Q: How does a small helical protein grip a site built mostly from loops, where greasy side chains and prolines lie among polar groups that water already satisfies? The target is Carboxylesterase 2 from Bacillota, and the design is a 63-residue minibinder.

Target sequence: MIYELRRPKTIDPEKNYPALFVMHGIGSNEQNMLSLVEGLEKQFFIFSIRGHLVQPPGFAYFTIQGYGKPHREIFDEAIIKLTSFIDYATEQYPLDLKKLYLMGFSQGAILSMTLGLTLGDRIKGIIALSGYIPEFVKEEYNIQSLNQMSLFISHGEIDQVLPYEWGIANNEYFKELGATVTFKSYQVGHTVSMQNLQDYLNWLQDSLDK

Starting binder: MEEEKKALKDALRDAFKNGEQYFPVIYYVLVEDKDPELAYYARDLVEKYRKEFGDDNFFFPFA

Predicted structure:
Amino acid sequence: MIYELRRPKTIDPEKNYPALFVMHGIGSNEQNMLSLVEGLEKQFFIFSIRGHLVQPPGFAYFTIQGYGKPHREIFDEAIIKLTSFIDYATEQYPLDLKKLYLMGFSQGAILSMTLGLTLGDRIKGIIALSGYIPEFVKEEYNIQSLNQMSLFISHGEIDQVLPYEWGIANNEYFKELGATVTFKSYQVGHTVSMQNLQDYLNWLQDSLDK
Amino acid sequence: MEEEKKALKDALRDAFKNGEQYFPVIYYVLVEDKDPELAYYARDLVEKYRKEFGDDNFFFPFA
């Protein structure tokens, strides 16, 4: 997969670093997500991943059959490719395997949450911005225990692309599975406000300090 | 195509002018129409109108 890397200017050869894997929404790209994580490269190895499908004016990871219903085979392949990328990054870079984080907006949030369910304890935390969990993931994927995982889940209350109620459902679902969830809502549509950004950055720093 | 472009332009301009959500219009083009020419046109319009009307939304889905 094509990606952008950001990392600390000076690497201590005796230290392993936390990692943040970042996934964009439909029709966007890996460069666009970098503004949402600016400054974190002082502490993190940041991997902003480009979707492998062309979706003008940008890229995508999967296509949908209908509202909230991804094409199953294309979605499964995206999860396999992203899992393989995470494995590659843990082999190639001095990453702290106890401090792997996922982040995504929209399509990227859907993938971040799905990867969390399949990777379980390998993932310390997830920032999931305005996504959902496909029903076939809940029903047919091999879902791991999430007792050590924490999530920041957020959604716009007036989102006309993916309904706010789906954000509430994500919060409930991960809590039922044993994860610790911080759920935030904002009076915006399908987007990330400045307050949303400040909140997940604070959450991420608190998570790192634990 | 010309009717679709005009409708898209009118919808996007109205959304920016009125401070309304424009991304639902874009999402429709990306998911329902799946026309690359219309998608690139939508990107160009969004970029134009963001400059013209000032858009304080933090996150922008187009490069």
């Amino acid at each position: 997969m094509i990606y952008e890397l950001r990392r600390p200017k000076t690497i201590d050869p005796e230290k392993n670093y936390p990692a943040l894997f970042v996934m964009h929404g439909i029709g966007s790209n890996e460069q666009n997500m970098l503004s949402l994580v600016e400054g974190l490269e002082k502490q993190f190895f940041i991997f902003s991943i480009r979707g492998h499908l062309v979706q003008p004016p940008g890229f995508a990871y999967f296509t949908i059959q209908g509202y909230g219903k991804p094409h199953r085979e294309i979605f499964d392949e995206a999860i396999i490719k992203l899992t393989s990328f995470i494995d590659y990054a843990t082999e190639q870079y001095p990453l702290d395997l106890k401090k792997l984080y996922l982040m995504g907006f929209s399509q990227g949030a859907i993938l971040s949450m799905t990867l969390g369910l399949t990777l379980g304890d390998r993932i310390k935390g997830i920032i999931a911005l305005s996504g959902y969990i496909p029903e076939f993931v809940k029903e047919e994927y091999n879902i791991q225990s999430l007792n050590q995982m924490s999530l920041f889940i957020s959604h716009g209350e007036i989102d006309q692309v993916l309904p706010y109620e789906w954000g509430i459902a994500n919060n409930e679902y991960f809590k039922e599975l044993g994860a610790t969830v911080t759920f935030k809502s904002y009076q915006v549509g399908h987007t990330v406000s400045m307050q949303n950004l400040q909140d997940y950055l604070n959450w991420l720093q608190d998570s790192l300090d634990k | 195509m010309e009717e679709e472009k005009k409708a898209l332009k009118d919808a996007l301009r109205d959304a920016f002018k009125n401070g309304e959500q424009y991304f639902p219009v874009i999402y429709y083009v990306l998911v329902e129409d799946k026309d690359p020419e219309l998608a690139y046109y939508a990107r160009d319009l969004v970029e134009k109108y963001r400059k013209e009307f000032g858009d304080d939304n933090f996150f922008f889905p187009f490069a």

A: It has to cover the nonpolar patches without burying polar groups that lack a partner. Every structure and every verdict on binding here comes from computation, with nothing measured.

Q: Binder P24, in helix 2, rests against target Q160, and binder F58, in the C-terminal loop, against target S193. What does P24E/F58I do?

A: Predicted binding is reduced, so the starting binder remains the parent sequence. The variant has no reliable placement from which to read contacts, and either mutation could be responsible.

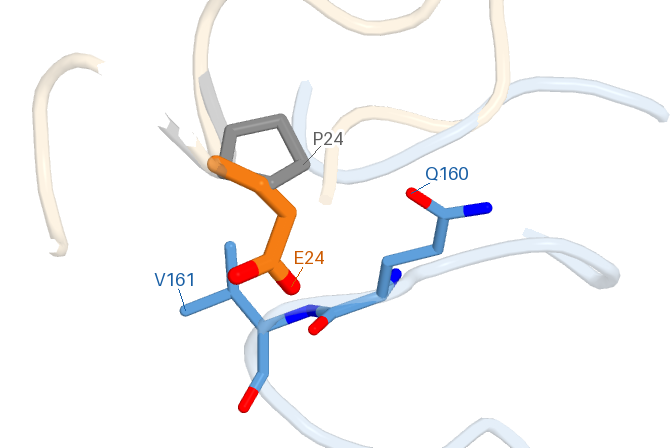
P24E, overlaid on the parent's pose near target Q160 and V161, with the old side chain gray, the new one orange and target residues blue. In every panel, a dashed line is a polar contact in that particular model; some don't hold up in repeat predictions, and the text doesn't count them.

Q: And P24Y/F58I, at the same positions facing target Q160 and S193?

A: It also underperforms in silico, with its pose unresolved. The shared F58I may be the cause, but both variants also remove the proline.

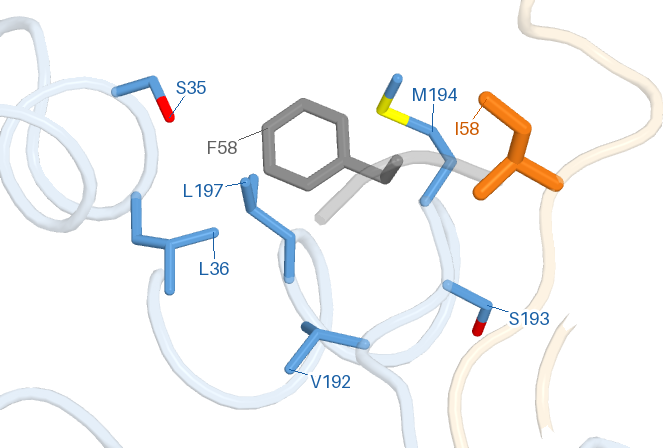
F58I, overlaid on the parent's pose near target S193, M194 and L197.

Q: In that loop, binder F59 contacts target N32, M33, L36 and V192, while binder F60 only grazes N32. How does F59L/F60Q fare?

A: The pair is computed to be unfavorable, and no dependable complex emerges. Leucine may fill the largely nonpolar patch less fully than phenylalanine, though F60Q could contribute.

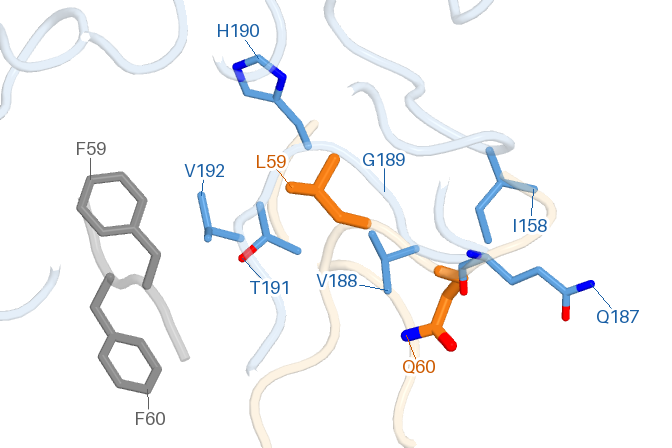
F59L/F60Q, overlaid on the parent's pose, with target I158 and Q187 through V192.

Q: What about F59R alone, replacing the ring that lies against target N32, M33, L36 and V192?

A: The modelled interaction gets weaker. The new contacts are uncertain, but a charged group is probably costly to bury among methionine, leucine and valine.

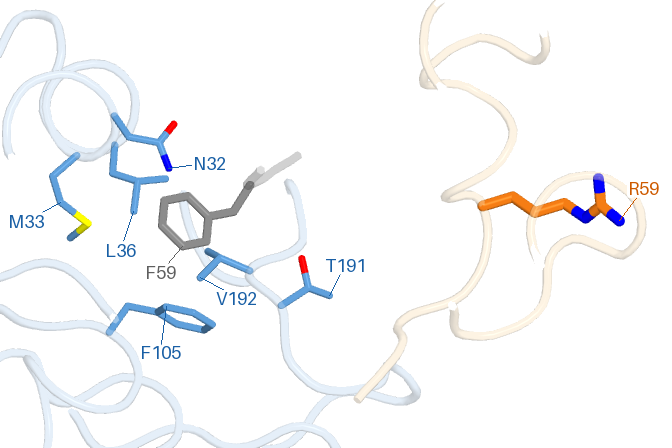
F59R, overlaid on the parent's pose near target N32, M33, L36 and V192.

Q: Binder Q21, in a loop, hydrogen-bonds to the backbone of target I158 and touches Q160 and G189. What follows from Q21F?

A: It is predicted to be deleterious, and the binder's position is unclear. A phenyl ring cannot make glutamine's hydrogen bond, which is the likely cost.

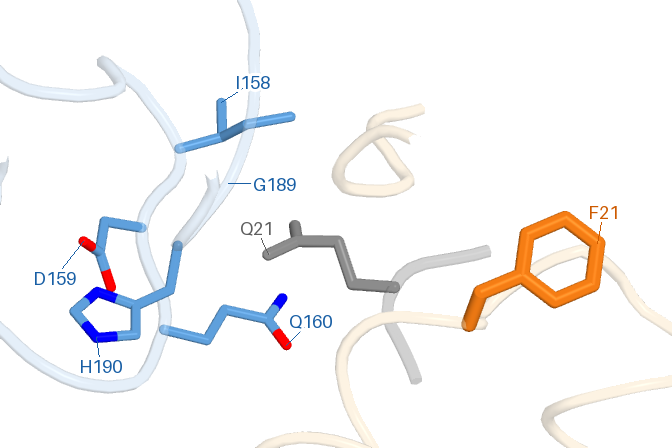
Q21F, overlaid on the parent's pose near target I158, Q160 and G189.

Q: Binder R43, in helix 3, leans on target P57. How does R43M compare?

A: It underperforms in silico and yields no trustworthy pose. Methionine could also lie against a proline, so that contact does not explain the result. Arginine's charge may matter.

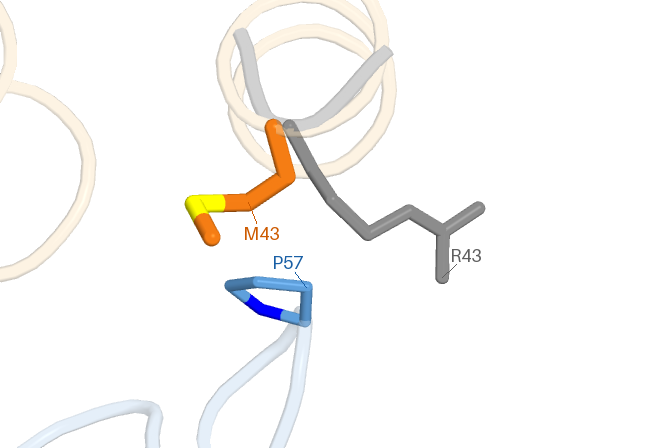
R43M, overlaid on the parent's pose beside target P57.

Q: Binder Y27, in helix 2, meets target V161, and binder F58 meets target S193. What of Y27F/F58L?

A: Predicted binding is reduced, with no settled geometry. The loss could come from removing the hydroxyl at 27, the aromatic ring at 58, or both.

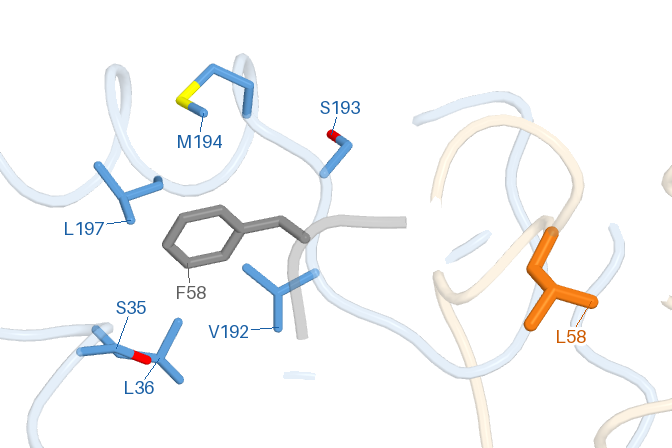
F58L, overlaid on the parent's pose near target S193, M194 and L197.

Q: Binder A39, in helix 3, sits against target P56, and binder F62, in the terminal loop, against target P57. What happens with A39L/F62W?

A: This variant is computed to be unfavorable, and its contacts cannot be assigned reliably. Both side chains grow, so crowding at the target's prolines is plausible, though neither mutation is tested alone.

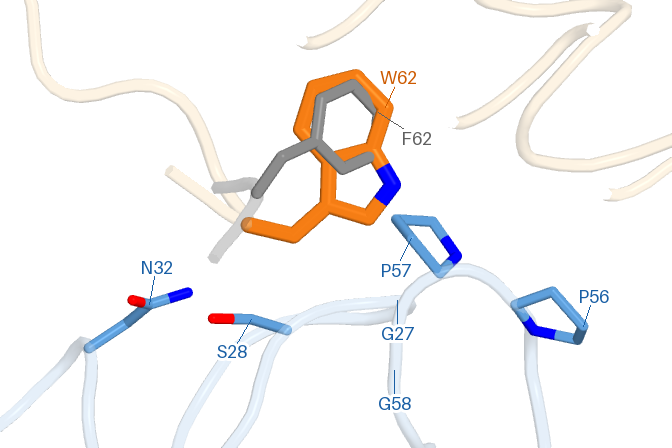
F62W, with target G27, S28, P56 and P57.

Q: Binder Y28, in helix 2, has no consistent contact with the target. What does Y28K do?

A: Predicted binding is greatly improved, and this variant becomes the parent sequence. K28 makes no steady contact either, so direct contacts do not explain the gain. Lysine might suit the binder's own surface or offset some of its negative charge, but that is conjecture.

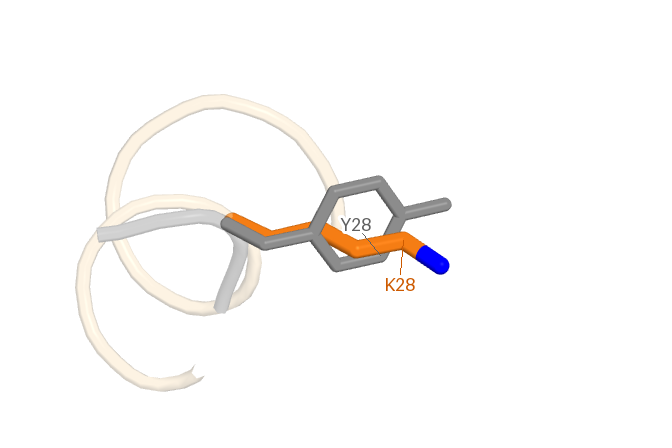
Y28K, with no target residue close enough to be drawn.

Q: In this parent, binder Y40 in helix 3 covers target P56 and P57, and binder F59 touches target M33, L36, F105 and V192. How does Y40L/F59L do?

A: The modelled interaction gets much weaker, and no clear pose remains. Aromatic rings stack well on prolines and cover broad nonpolar patches, so leucine may be inadequate at either position. Their shares of the loss are unknown.

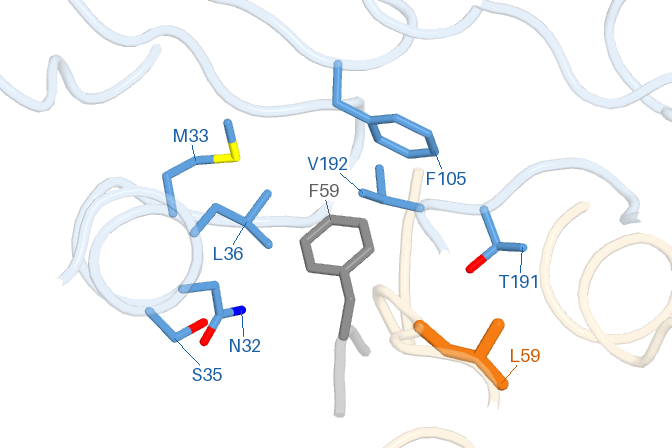
F59L, with target M33, L36, F105 and V192.

Q: Binder L30, in helix 2, touches target I26, and its backbone hydrogen-bonds to target Q55. What about L30V?

A: It is predicted to be deleterious. V30 keeps the backbone bond but lies against target Q55 and P57 instead of I26. Binder V31 shifts from target I64 to I26, and binder P24 loses a contact with target V161. The shorter side chain may make the helix sit less well.

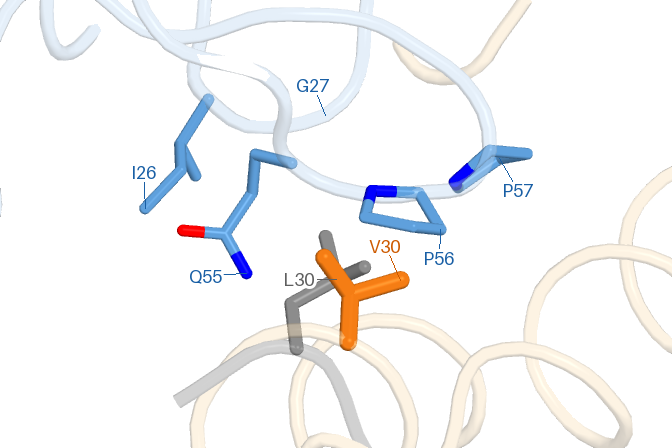
L30V, with target I26, Q55 and P57.

Q: Binder F23, in helix 2, contacts target V161 and H190, and binder F62 contacts target P57. What is the result of F23E/F62M?

A: It outperforms the parent sequence in silico, and both mutations are carried forward. E23 retains only H190, while M62 stays on P57. Elsewhere, binder Y27, V31 and N57 gain contacts with target H190, Y67 and T191, respectively, and binder F59 loses target M33. Glutamate may suit the histidine's polar surroundings, and flexible methionine may fit the loop more easily, but neither can be credited separately.

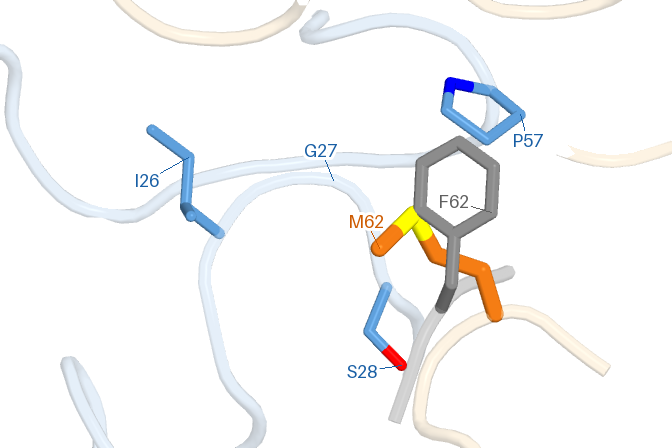
F62M, with target I26, G27, S28 and P57.

Q: Binder L30 still touches target I26 and bonds through its backbone to target Q55. How does L30I compare?

A: Predicted binding is essentially unchanged, and the parent sequence keeps leucine. I30 holds the backbone bond and trades I26 for Q55 and P57, as valine does. Losing I26 therefore seems insufficient to explain the valine result. Isoleucine's extra carbon may compensate, although the parents also differ.

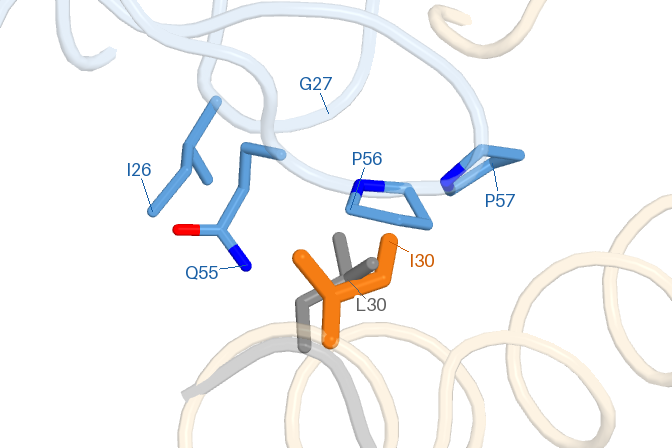
L30I, with target I26, Q55 and P57.

Q: Binder Y27 now meets target I26, V161 and H190. Binder P61, in the terminal loop, touches target F105 and makes a backbone hydrogen bond to target S28. What does Y27W/P61L do?

A: The pair is predicted to be beneficial and joins the parent sequence. W27 lies on I26 and V161, while L61 gives up the S28 bond and reaches target L36, F105 and V192. Binder Q21 adds a hydrogen bond to the backbone of target Q160, and binder F59 gains target S35 and M194. Binder V31 loses target Y67, and binder F58 loses target S193 and L197. Fuller burial of nonpolar surface probably outweighs those losses.

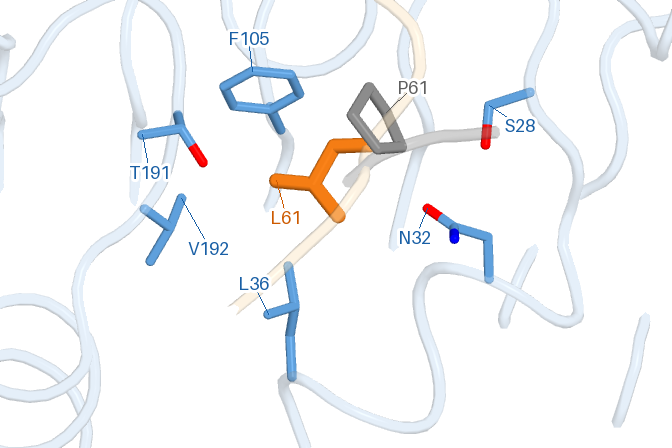
P61L, with target S28, L36, F105 and V192.

Q: With binder W27 on target I26 and V161, what happens with W27Y, which restores tyrosine and keeps L61?

A: Predicted binding is sharply reduced, so tryptophan stays. Y27 touches target I26, I64, Y67 and V161, but the binder's terminal loop loses contacts: F59 with target S35, L61 with target L36, and the backbone bond from F60 to target N32. Tryptophan thus matters in this background, perhaps because its larger ring sets helix 2 at a position that lets the loop seat. Nothing here shows that P61L helps without it.

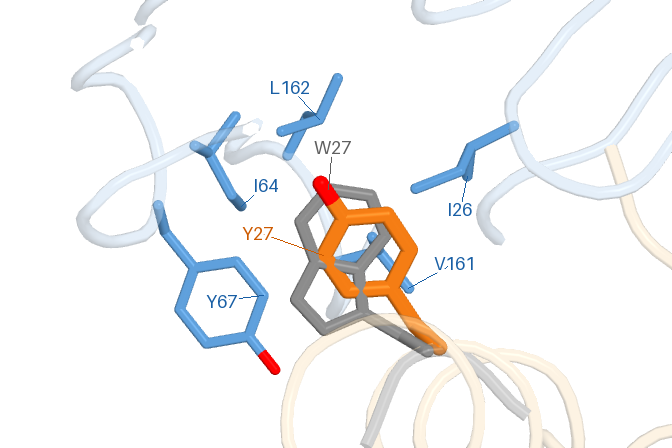
W27Y, with target I26, I64, Y67 and V161.

Q: Which design ranks highest overall?

A: The one carrying F23E/Y27W/Y28K/P61L/F62M. It far outperforms the starting binder in silico, and its interface is predicted with confidence.

Its sequence is: MEEEKKALKDALRDAFKNGEQYEPVIWKVLVEDKDPELAYYARDLVEKYRKEFGDDNFFFLMA

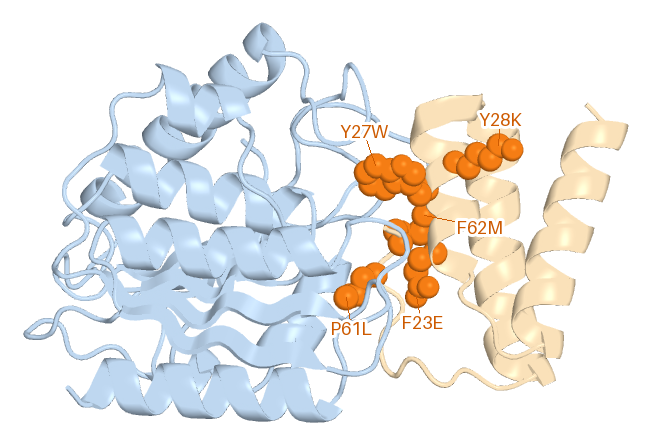
The final complex, with the target pale blue, the binder pale orange and the side chains that differ from the start as orange spheres.

Q: What does this target want from a binder?

A: The predictions favor nonpolar packing in three areas. Helix 2 places tryptophan at 27 against target I26 and V161, with leucine or isoleucine at 30. Helix 3 covers target P56 and P57 with a small A39, an aromatic Y40 and R43, though only the arginine is tested alone. The terminal loop sets F59 and L61 into the patch around target L36 and V192, with M62 beside target P57.

At the edge, they favor polar side chains: Q21 to hydrogen-bond with the target's backbone, and E23 beside target H190, which is supported only together with M62. They also strongly prefer lysine to tyrosine at 28, despite the lack of a steady contact.

They disfavor arginine at 59, phenylalanine at 21, methionine at 43, valine at 30, and tyrosine at 27 alongside L61. Variants that replace P24, enlarge A39, or swap the rings at 40, 58 or 59 for aliphatic side chains also underperform in silico, but that evidence comes from paired mutations and is less certain for any one position.